A minibinder against Immunity protein 41

The target is Immunity protein 41 from Eubacteriales, or possibly one domain of it: MDRDEALYLLSFHSGRNPDIENPKWGQGFLASLRKYSRIDNENSFIEVMECLKVIKEDFNKNEVSRDLIADLYGIFYYTNLWIGKGGILENRLTEEERKKIDIRMKIYSYVLASLLDYSEEGWQEAIGEYEYYLLGYTNYD

The starting design is a minibinder of 65 residues: MRNVIRLYLEMKKPDSASTKRFIRKVKRAGISAEEIRLLIKVVKAFGDPNAEETVALLEELIEEL

The predicted pose of the binder on its target:
């Protein structure tokens, strides 16, 4: 996955890409989360996290576009807006599903924070939480 | 230029009040008929319980342009 592909995929994961009829749109993180399907969106989460690894250099080079920021912010903001109190998914999720989404968003937010206020140690700590999650462990009980 | 899909992503509830608030935001954004047609596709793709009402109101906006 190169930089251009990562940016392209993130535009679908945020639901901001206007190519609604592209299969990537409905399979994207936010779209799959909000649809009335029961498909777990873990694969979309993993793809988002892999995109973050690729675009790390855009942050380090201070080459971050407004569209990239809008995509990354939207993934976190709209997920929490929808699953929280008063949100459109509040009564559509089991406790187990909600907790899983919450864990994914805490990891996402931590990794994103390490991109915004970068240090190598901070990055390795944050990405380590994601890698630990992939092994089936979590520190967010 | 502006990403109009965001206007729909902000909807918290599939009720009539939230639908009317969304429509008011669309009117105030001053977006083109083509952008409203994009929103219609988005509303249909999500399939929220208020989708039929929302599409009907968006179609009325297009006829007013």
């Amino acid at each position: 996955m190169d930089r251009d592909e990562a940016l392209y995929l993130l535009s679908f994961h945020s639901g901001r890409n206007p190519d609604i009829e592209n299969p990537k749109w409905g399979q994207g993180f936010l779209a799959s989360l909000r649809k009335y399907s029961r498909i777990d969106n873990e694969n979309s989460f993993i793809e988002v996290m892999e995109c973050l690894k690729v675009i790390k250099e855009d942050f380090n080079k201070n080459e971050v576009s407004r569209d990239l920021i809008a995509d990354l912010y939207g993934i976190f903001y709209y997920t929490n807006l929808w699953i929280g109190k008063g949100g459109i998914l509040e009564n559509r999720l089991t406790e187990e599903e909600r907790k899983k989404i919450d864990i994914r968003m805490k990891i996402y937010s931590y990794v994103l924070a390490s991109l915004l206020d970068y240090s190598e140690e901070g990055w390795q700590e944050a990405i380590g939480e994601y890698e630990y999650y992939l092994l089936g462990y979590t520190n967010y009980d | 230029m502006r990403n109009v899909i965001r206007l729909y992503l902000e909807m918290k509830k599939p009720d009539s009040a939230s639908t009317k608030r969304f429509i008011r935001k669309v009117k105030r954004a001053g977006i083109s008929a083509e952008e409203i047609r994009l929103l219609i596709k988005v509303v249909k793709a999500f399939g929220d319980p208020n989708a039929e009402e929302t599409v009907a109101l968006l179609e009325e906006l297009i006829e007013e342009l």

The site combines nonpolar surfaces with basic side chains. Binder helix 1 lies against target G15, R16, R34, Y78 and W82, and the loop after it meets target I88. Binder helix 3 runs across target P18, I20, W25 and A31, ending near R34. All structures and binding outcomes here come from computational prediction, and none is measured. Each variant is made from the baseline, the best design up to that point, and is compared with it. Substitutions always refer to the binder.

Variant 1. N3S shortens a loop asparagine that rests against target R16 and hydrogen-bonds to its backbone. Predicted binding is essentially unchanged, and the starting design remains the baseline. The serine loses the hydrogen bond and only grazes R16, which suggests that this contact contributes little.

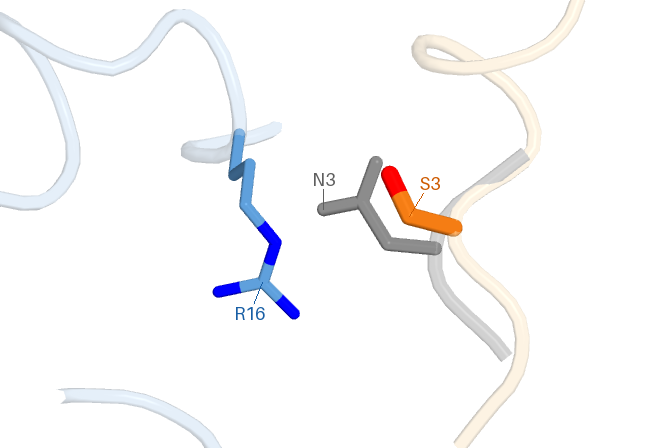
N3S beside target R16, with the old side chain in gray, the new one in orange and the target in blue. In every panel, a dashed line is a polar contact in that particular model; some don't hold up in repeat predictions, and the text doesn't count them.

Variant 2. Y8T removes a helix 1 ring that lies against target R34, while V42M lengthens a helix 3 side chain touching target I20 and W25. The variant is about level by the score and is not kept. M42 meets the same partners, and T8 hydrogen-bonds to R34 through its backbone. The pair appears tolerated, although opposing effects could cancel.

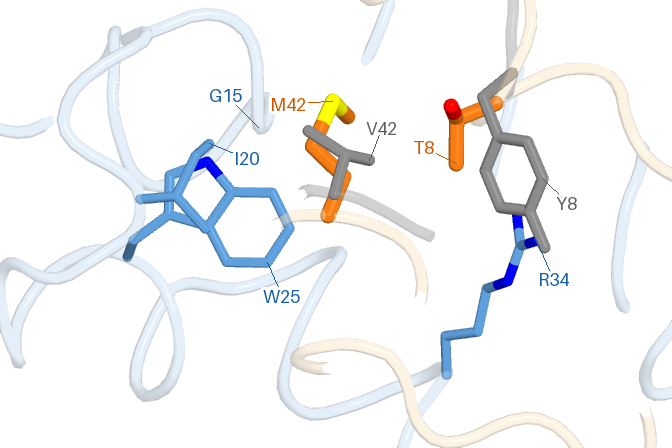
V42M and Y8T with target G15, I20, W25 and R34.

Variant 3. D48E adds a methylene to the loop aspartate that forms a salt bridge with target R34. Predicted binding is stronger, and this becomes the baseline. E48 lies along R34 and pairs with both target R34 and R92, while binder F46 gains contact with target K35 and a backbone hydrogen bond to Y36. The extra reach probably lets one carboxylate serve both arginines.

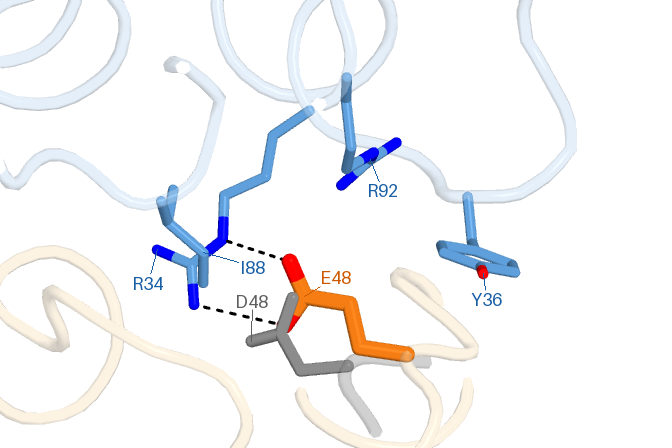
D48E among target R34, Y36, I88 and R92.

Variant 4. R6W replaces a helix 1 arginine that only brushes target Y78. The substitution is predicted to weaken binding and is set aside. The tryptophan lies against target R16, A70 and Y78, so the contacts do not explain the loss.

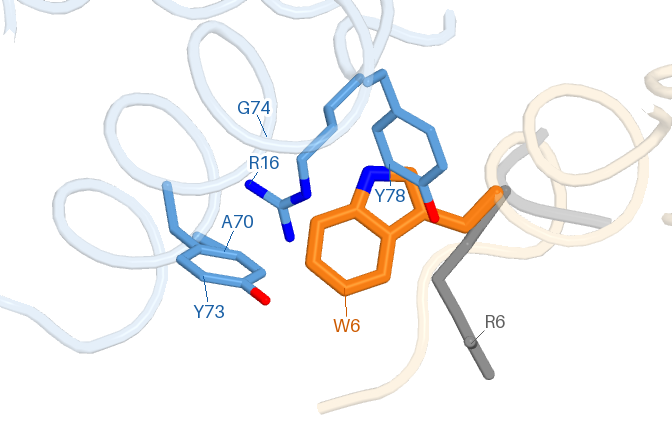
R6W with target R16, A70, Y73, G74 and Y78.

Variant 5. Y8F removes the hydroxyl from the tyrosine on target R34, and V42I enlarges the valine on target I20 and W25. Predicted binding is much weaker, so the baseline stands. Both residues keep their partners, but position 8 loses its backbone hydrogen bond to R34, and binder L38 and A45 lose contact with target P18 and W25, respectively. The larger β-branched side chain may displace helix 3, though its effect is not isolated.

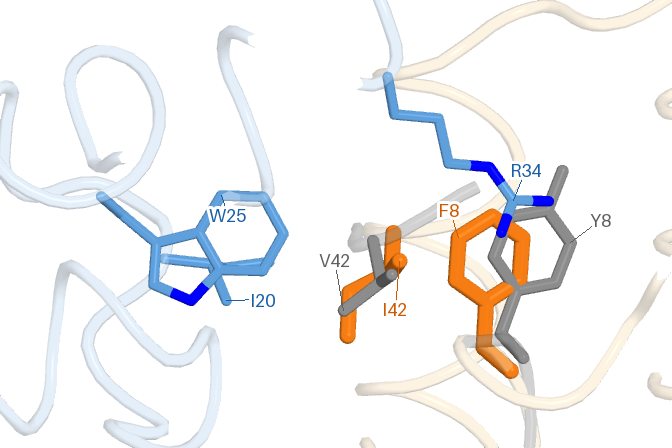
V42I and Y8F with target I20, W25 and R34.

Variant 6. Y8W enlarges the ring beside target R34, and F46Q puts an amide in place of the helix 3 ring that touches target W25, A31, R34 and K35. The variant is far inferior by the score and is dropped. W8 spreads onto target W25, A31 and W82. Q46 hydrogen-bonds to the A31 backbone but gives up the packing of the phenylalanine, plausibly a poor exchange on a largely nonpolar surface.

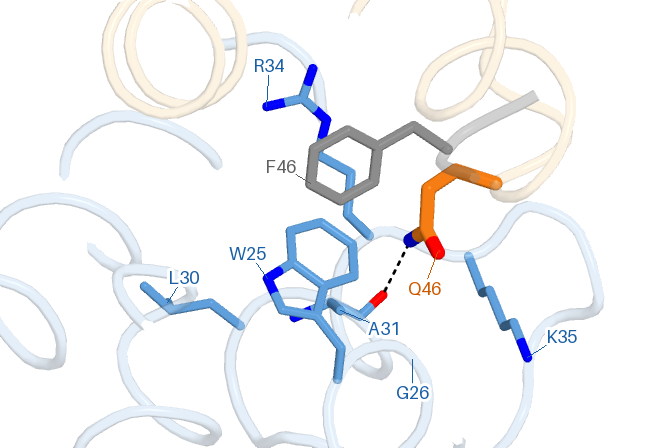
F46Q with target W25, G26, L30, A31, R34 and K35.

Variant 7. A45V adds branching to a helix 3 alanine on target W25, and E48H replaces the glutamate paired with target R34 and R92. The result is expected to be a much weaker binder and is not retained. V45 still touches W25, but H48 rests on target I88 without either salt bridge, and binder L38 and K41 leave target I20. Lost charge pairing and a shifted helix may both contribute.

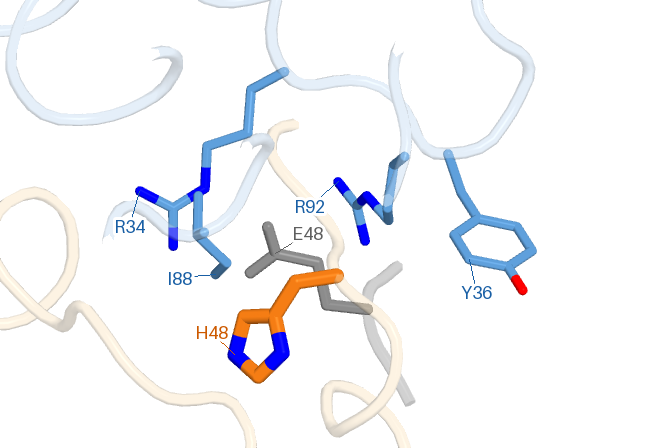
E48H among target R34, Y36, I88 and R92.

Variant 8. L38I alters the helix 3 leucine on target P18 and I20, F46I replaces the ring spanning target W25, A31, R34 and K35, and E48D shortens the acid between target R34 and R92. Predicted binding is weaker, leaving the baseline in place. I38 no longer reaches P18, I46 misses A31 and K35, and D48 bridges only to R34. Reversing the gain of variant 3 probably accounts for some of the decline.

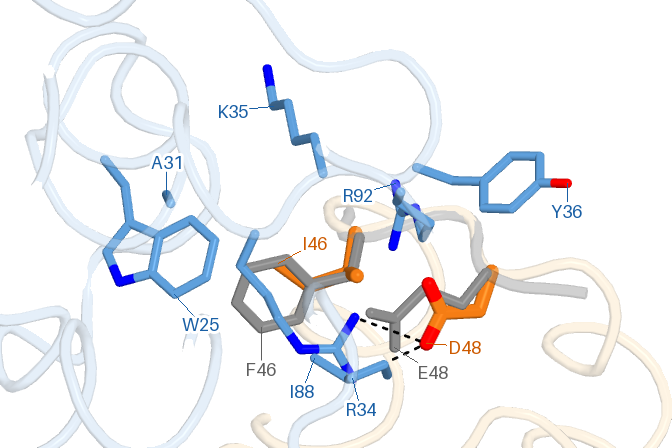
F46I and E48D with target W25, A31, R34, K35 and R92.

Variant 9. Y8W changes the tyrosine on target R34, K13A trims a loop lysine that skims target G86 and I88, and K41L replaces a helix 3 lysine that touches target I20 and forms a salt bridge with E21. Together they are predicted to weaken binding greatly, and none is kept. W8 retains only its backbone hydrogen bond to R34, A13 stays peripheral, and L41 keeps I20 but loses E21. The missing salt bridge and the lost packing on R34 are both plausible causes.

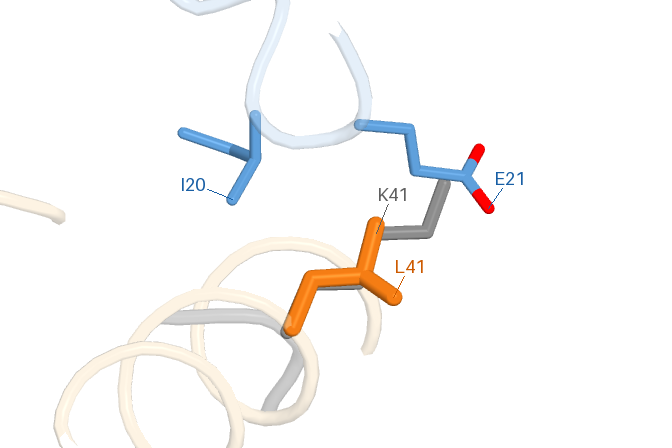
K41L beside target I20 and E21.

Variant 10. Y8K and E48Y replace two partners of target R34, the ring lying against it and the glutamate that also pairs with target R92. This variant is far inferior by the score, and the baseline holds. The prediction gives no reliable placement, so new contacts cannot be assigned. Adding a positive charge and removing a negative one near these arginines is likely to be unfavorable.

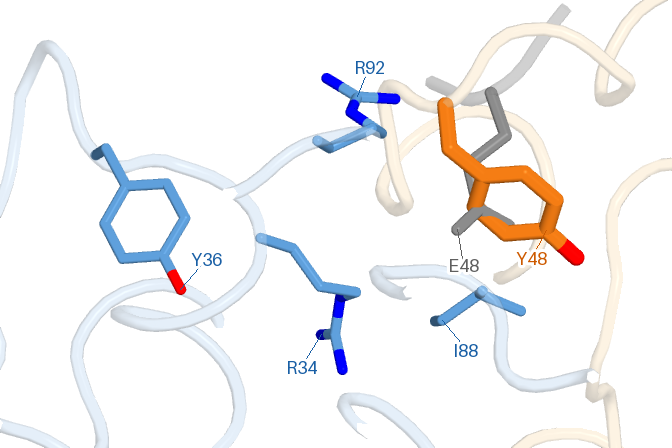
E48Y with target R34, Y36, I88 and R92.

Variant 11. A45Y puts a large ring in place of the alanine touching target W25. Predicted binding is about the same, and the baseline keeps alanine. Y45 meets target W25, G26, A31 and K35, with hydrogen bonds to G26 and K35, while binder F46 loses its K35 contact. The neighboring rings may partly compete for the same surface.

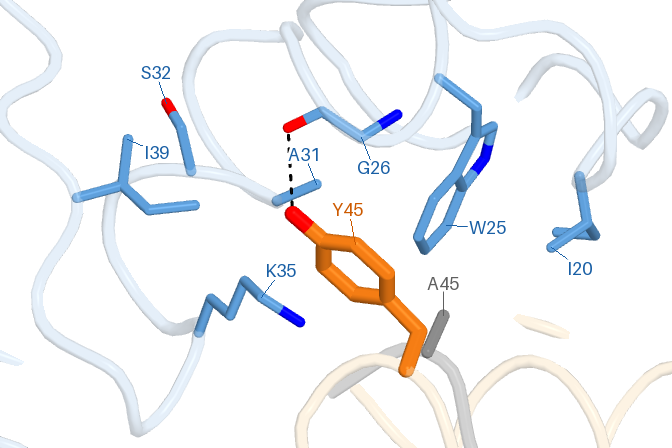
A45Y with target I20, W25, G26, A31 and K35.

Variant 12. R6I replaces the arginine at the edge of target Y78, and V42I enlarges the valine against target I20 and W25. The variant is expected to be a much weaker binder and is discarded. I6 scarcely meets Y78, and I42 keeps both partners. As in variant 5, binder L38 leaves target P18 and binder A45 leaves W25, which supports the idea that isoleucine at 42 unseats helix 3.

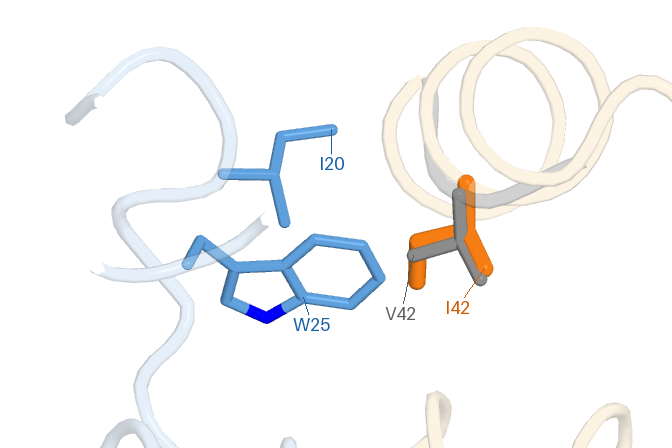
V42I beside target I20 and W25.

Variant 13. L9F enlarges a helix 1 leucine on target Y78 and W82, while F46L reduces the side chain on target W25, A31, R34 and K35. The pair is predicted to strengthen binding, and both join E48 in the baseline. F9 keeps its earlier contacts and extends to target G15 and L30, while L46 preserves those of the phenylalanine. Fuller occupation of the aromatic pocket by F9 is the likely reason, although neither substitution is tested alone.

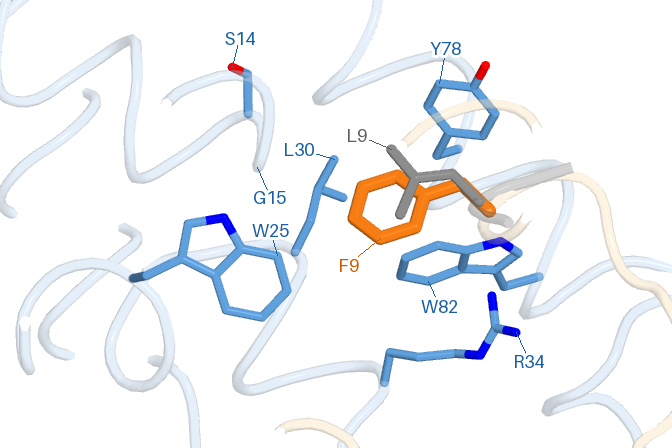
L9F with target G15, W25, L30, R34, Y78 and W82.

Variant 14. V42I adds a methyl group to the valine on target I20 and W25, and G47A adds one to a loop glycine that grazes target Y36. Predicted binding is weaker, and neither is carried forward. Both positions keep their contacts, though binder N3 no longer rests on target R16. These changes explain little, but V42I has now accompanied a loss with three different partners.

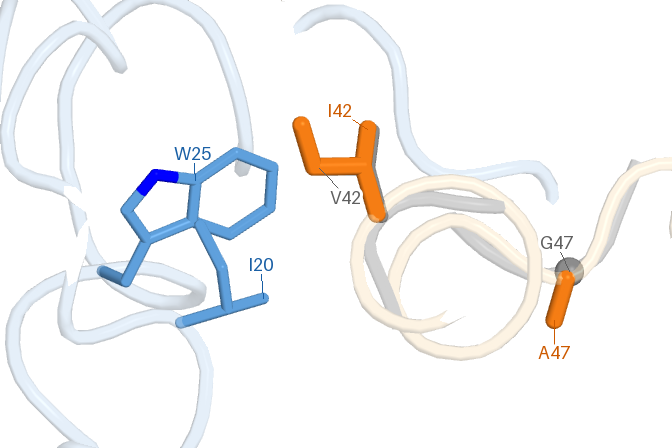
V42I and G47A with target I20 and W25.

Variant 15. F9T removes the ring among target G15, L30, Y78 and W82, and E48Q neutralizes the acid paired with target R34 and R92. The variant is far inferior by the score and is not adopted. T9 touches only Y78 and W82, while Q48 trades its salt bridges for a hydrogen bond to the R34 backbone and contact with target Y36. The binder loop at K12 and P14 also loses its hold on target I88. An underfilled pocket and lost charge pairing probably act together.

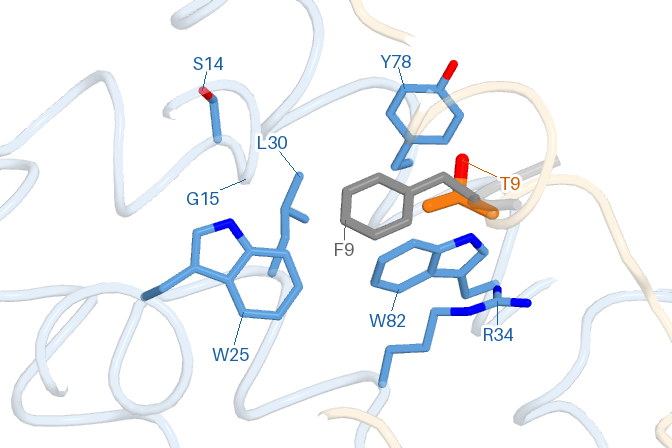
F9T with target G15, W25, L30, R34, Y78 and W82.

Variant 16. M11F replaces a loop methionine that brushes target R34 and I88, K41L changes the lysine on target I20 and E21, and L46I moves the branch point of the leucine on target W25, A31, R34 and K35. The combination is predicted to weaken binding, so the baseline stays. F11 makes a backbone hydrogen bond to R34, and L41 keeps both neighbors. I46 misses A31 and K35, as in variant 8, suggesting that β-branching fits this position poorly.

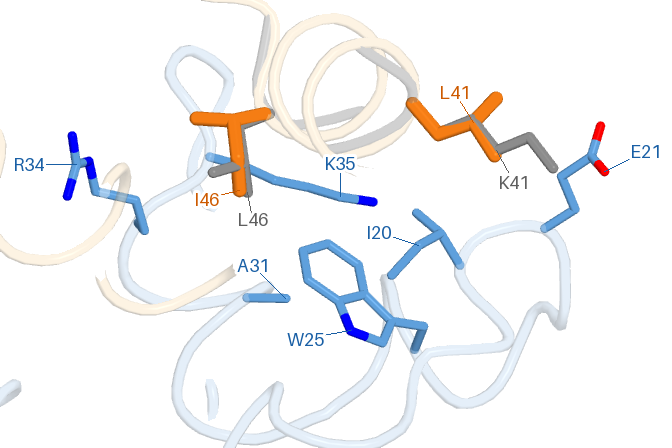
L46I and K41L with target I20, E21, W25, A31, R34 and K35.

Variant 17. R6W replaces the arginine skimming target Y78, A45Y enlarges the alanine on target W25, and L46F restores the ring at the position facing target W25, A31, R34 and K35. Predicted binding is stronger, and all three enter the baseline. W6 lies against target R16, A70, G74 and Y78 and hydrogen-bonds to the S14 backbone. Y45 meets W25 and K35, F46 covers the same patch as leucine, and binder E10 gains a hydrogen bond to Y78. Since R6W alone is unfavorable and A45Y alone neutral on the earlier baseline, the gain seems to depend on context, perhaps because F9 or Y45 changes how W6 sits.

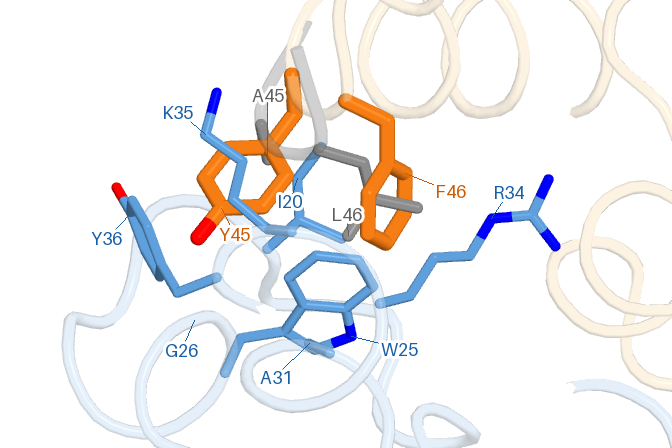
L46F and A45Y with target W25, G26, A31, R34, K35 and Y36.

Variant 18. Y45R puts a positive side chain in place of the ring on target W25 and K35. The variant is expected to be a weaker binder, and tyrosine is retained. R45 hydrogen-bonds to the backbone of target I20 but loses the packing of the ring, and binder K41 loses its salt bridge with target E21. The new polar contact apparently fails to repay these losses.

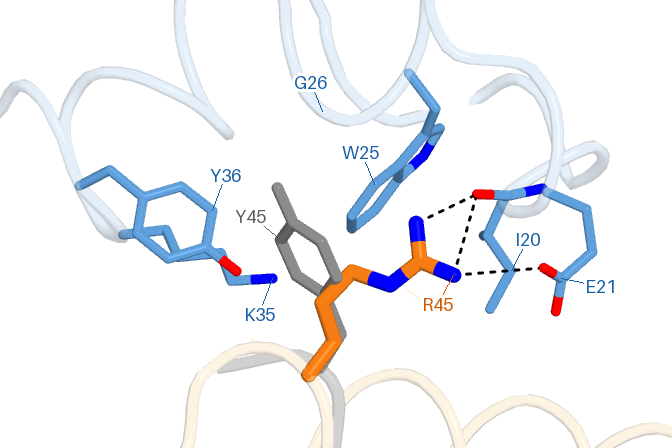
Y45R with target I20, E21, W25, G26, K35 and Y36.

Variant 19. E35D shortens a helix 3 glutamate that has no consistent contact with the target. The score is about level, and the baseline is unchanged. The aspartate likewise finds no stable partner, as might be expected of a position outside the interface.

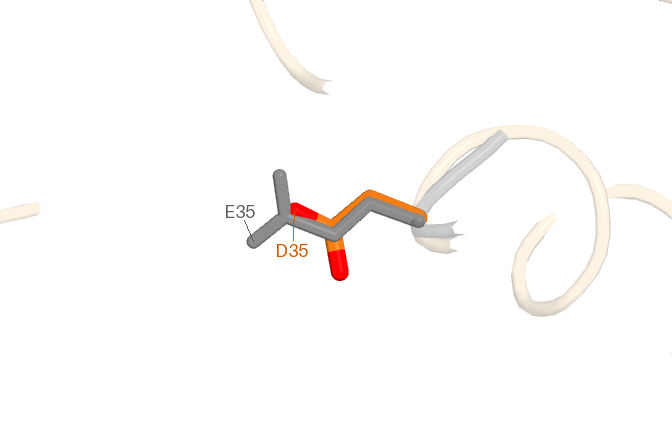
E35D, with no target residue near enough to be drawn.

The best design is variant 17, whose predicted binding is much stronger than that of the start and whose interface is modelled with confidence. It carries R6W, L9F, A45Y and D48E, with position 46 back at phenylalanine.

Its sequence is: MRNVIWLYFEMKKPDSASTKRFIRKVKRAGISAEEIRLLIKVVKYFGEPNAEETVALLEELIEEL

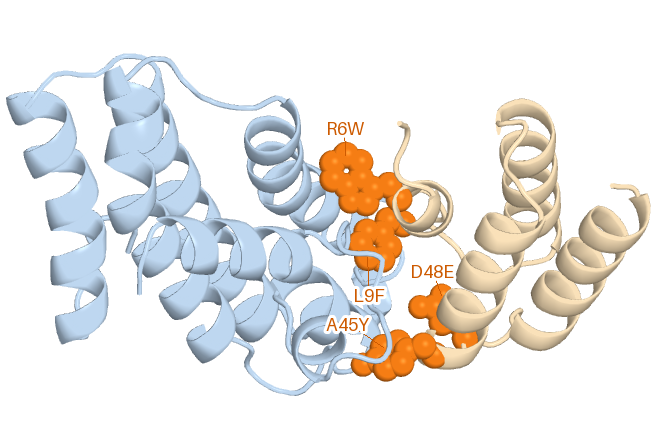
The final complex, with the target in pale blue, the binder in pale orange and side chains that differ from the start as orange spheres.

The predictions favor a binder that covers two nonpolar regions and places an acid beside target R34. On helix 1, they favor phenylalanine at 9, reaching target G15, L30, Y78 and W82. Tryptophan at 6 fits against target A70, G74 and Y78, but is part of a gain only in the company of F9 and Y45. On helix 3, position 46 suits phenylalanine or leucine, either of which spans target W25, A31, R34 and K35, and tyrosine at 45 is preferred to arginine. Glutamate at 48 is the only gain isolated by a single substitution. Its salt bridge to R34 persists in the final model, although the one to R92 does not.

The predictions disfavor replacing that glutamate with a shorter or uncharged residue. They also count against threonine at 9, isoleucine at 42, glutamine or isoleucine at 46, and leucine in place of the lysine at 41 that faces target E21. Tyrosine is the safest choice at 8, although threonine is tolerated in one pairing. Most of these cautions rest on combined substitutions, so individual blame is uncertain. Binder positions 3 and 35 accept the small changes tried, and added contacts alone do not ensure stronger predicted binding.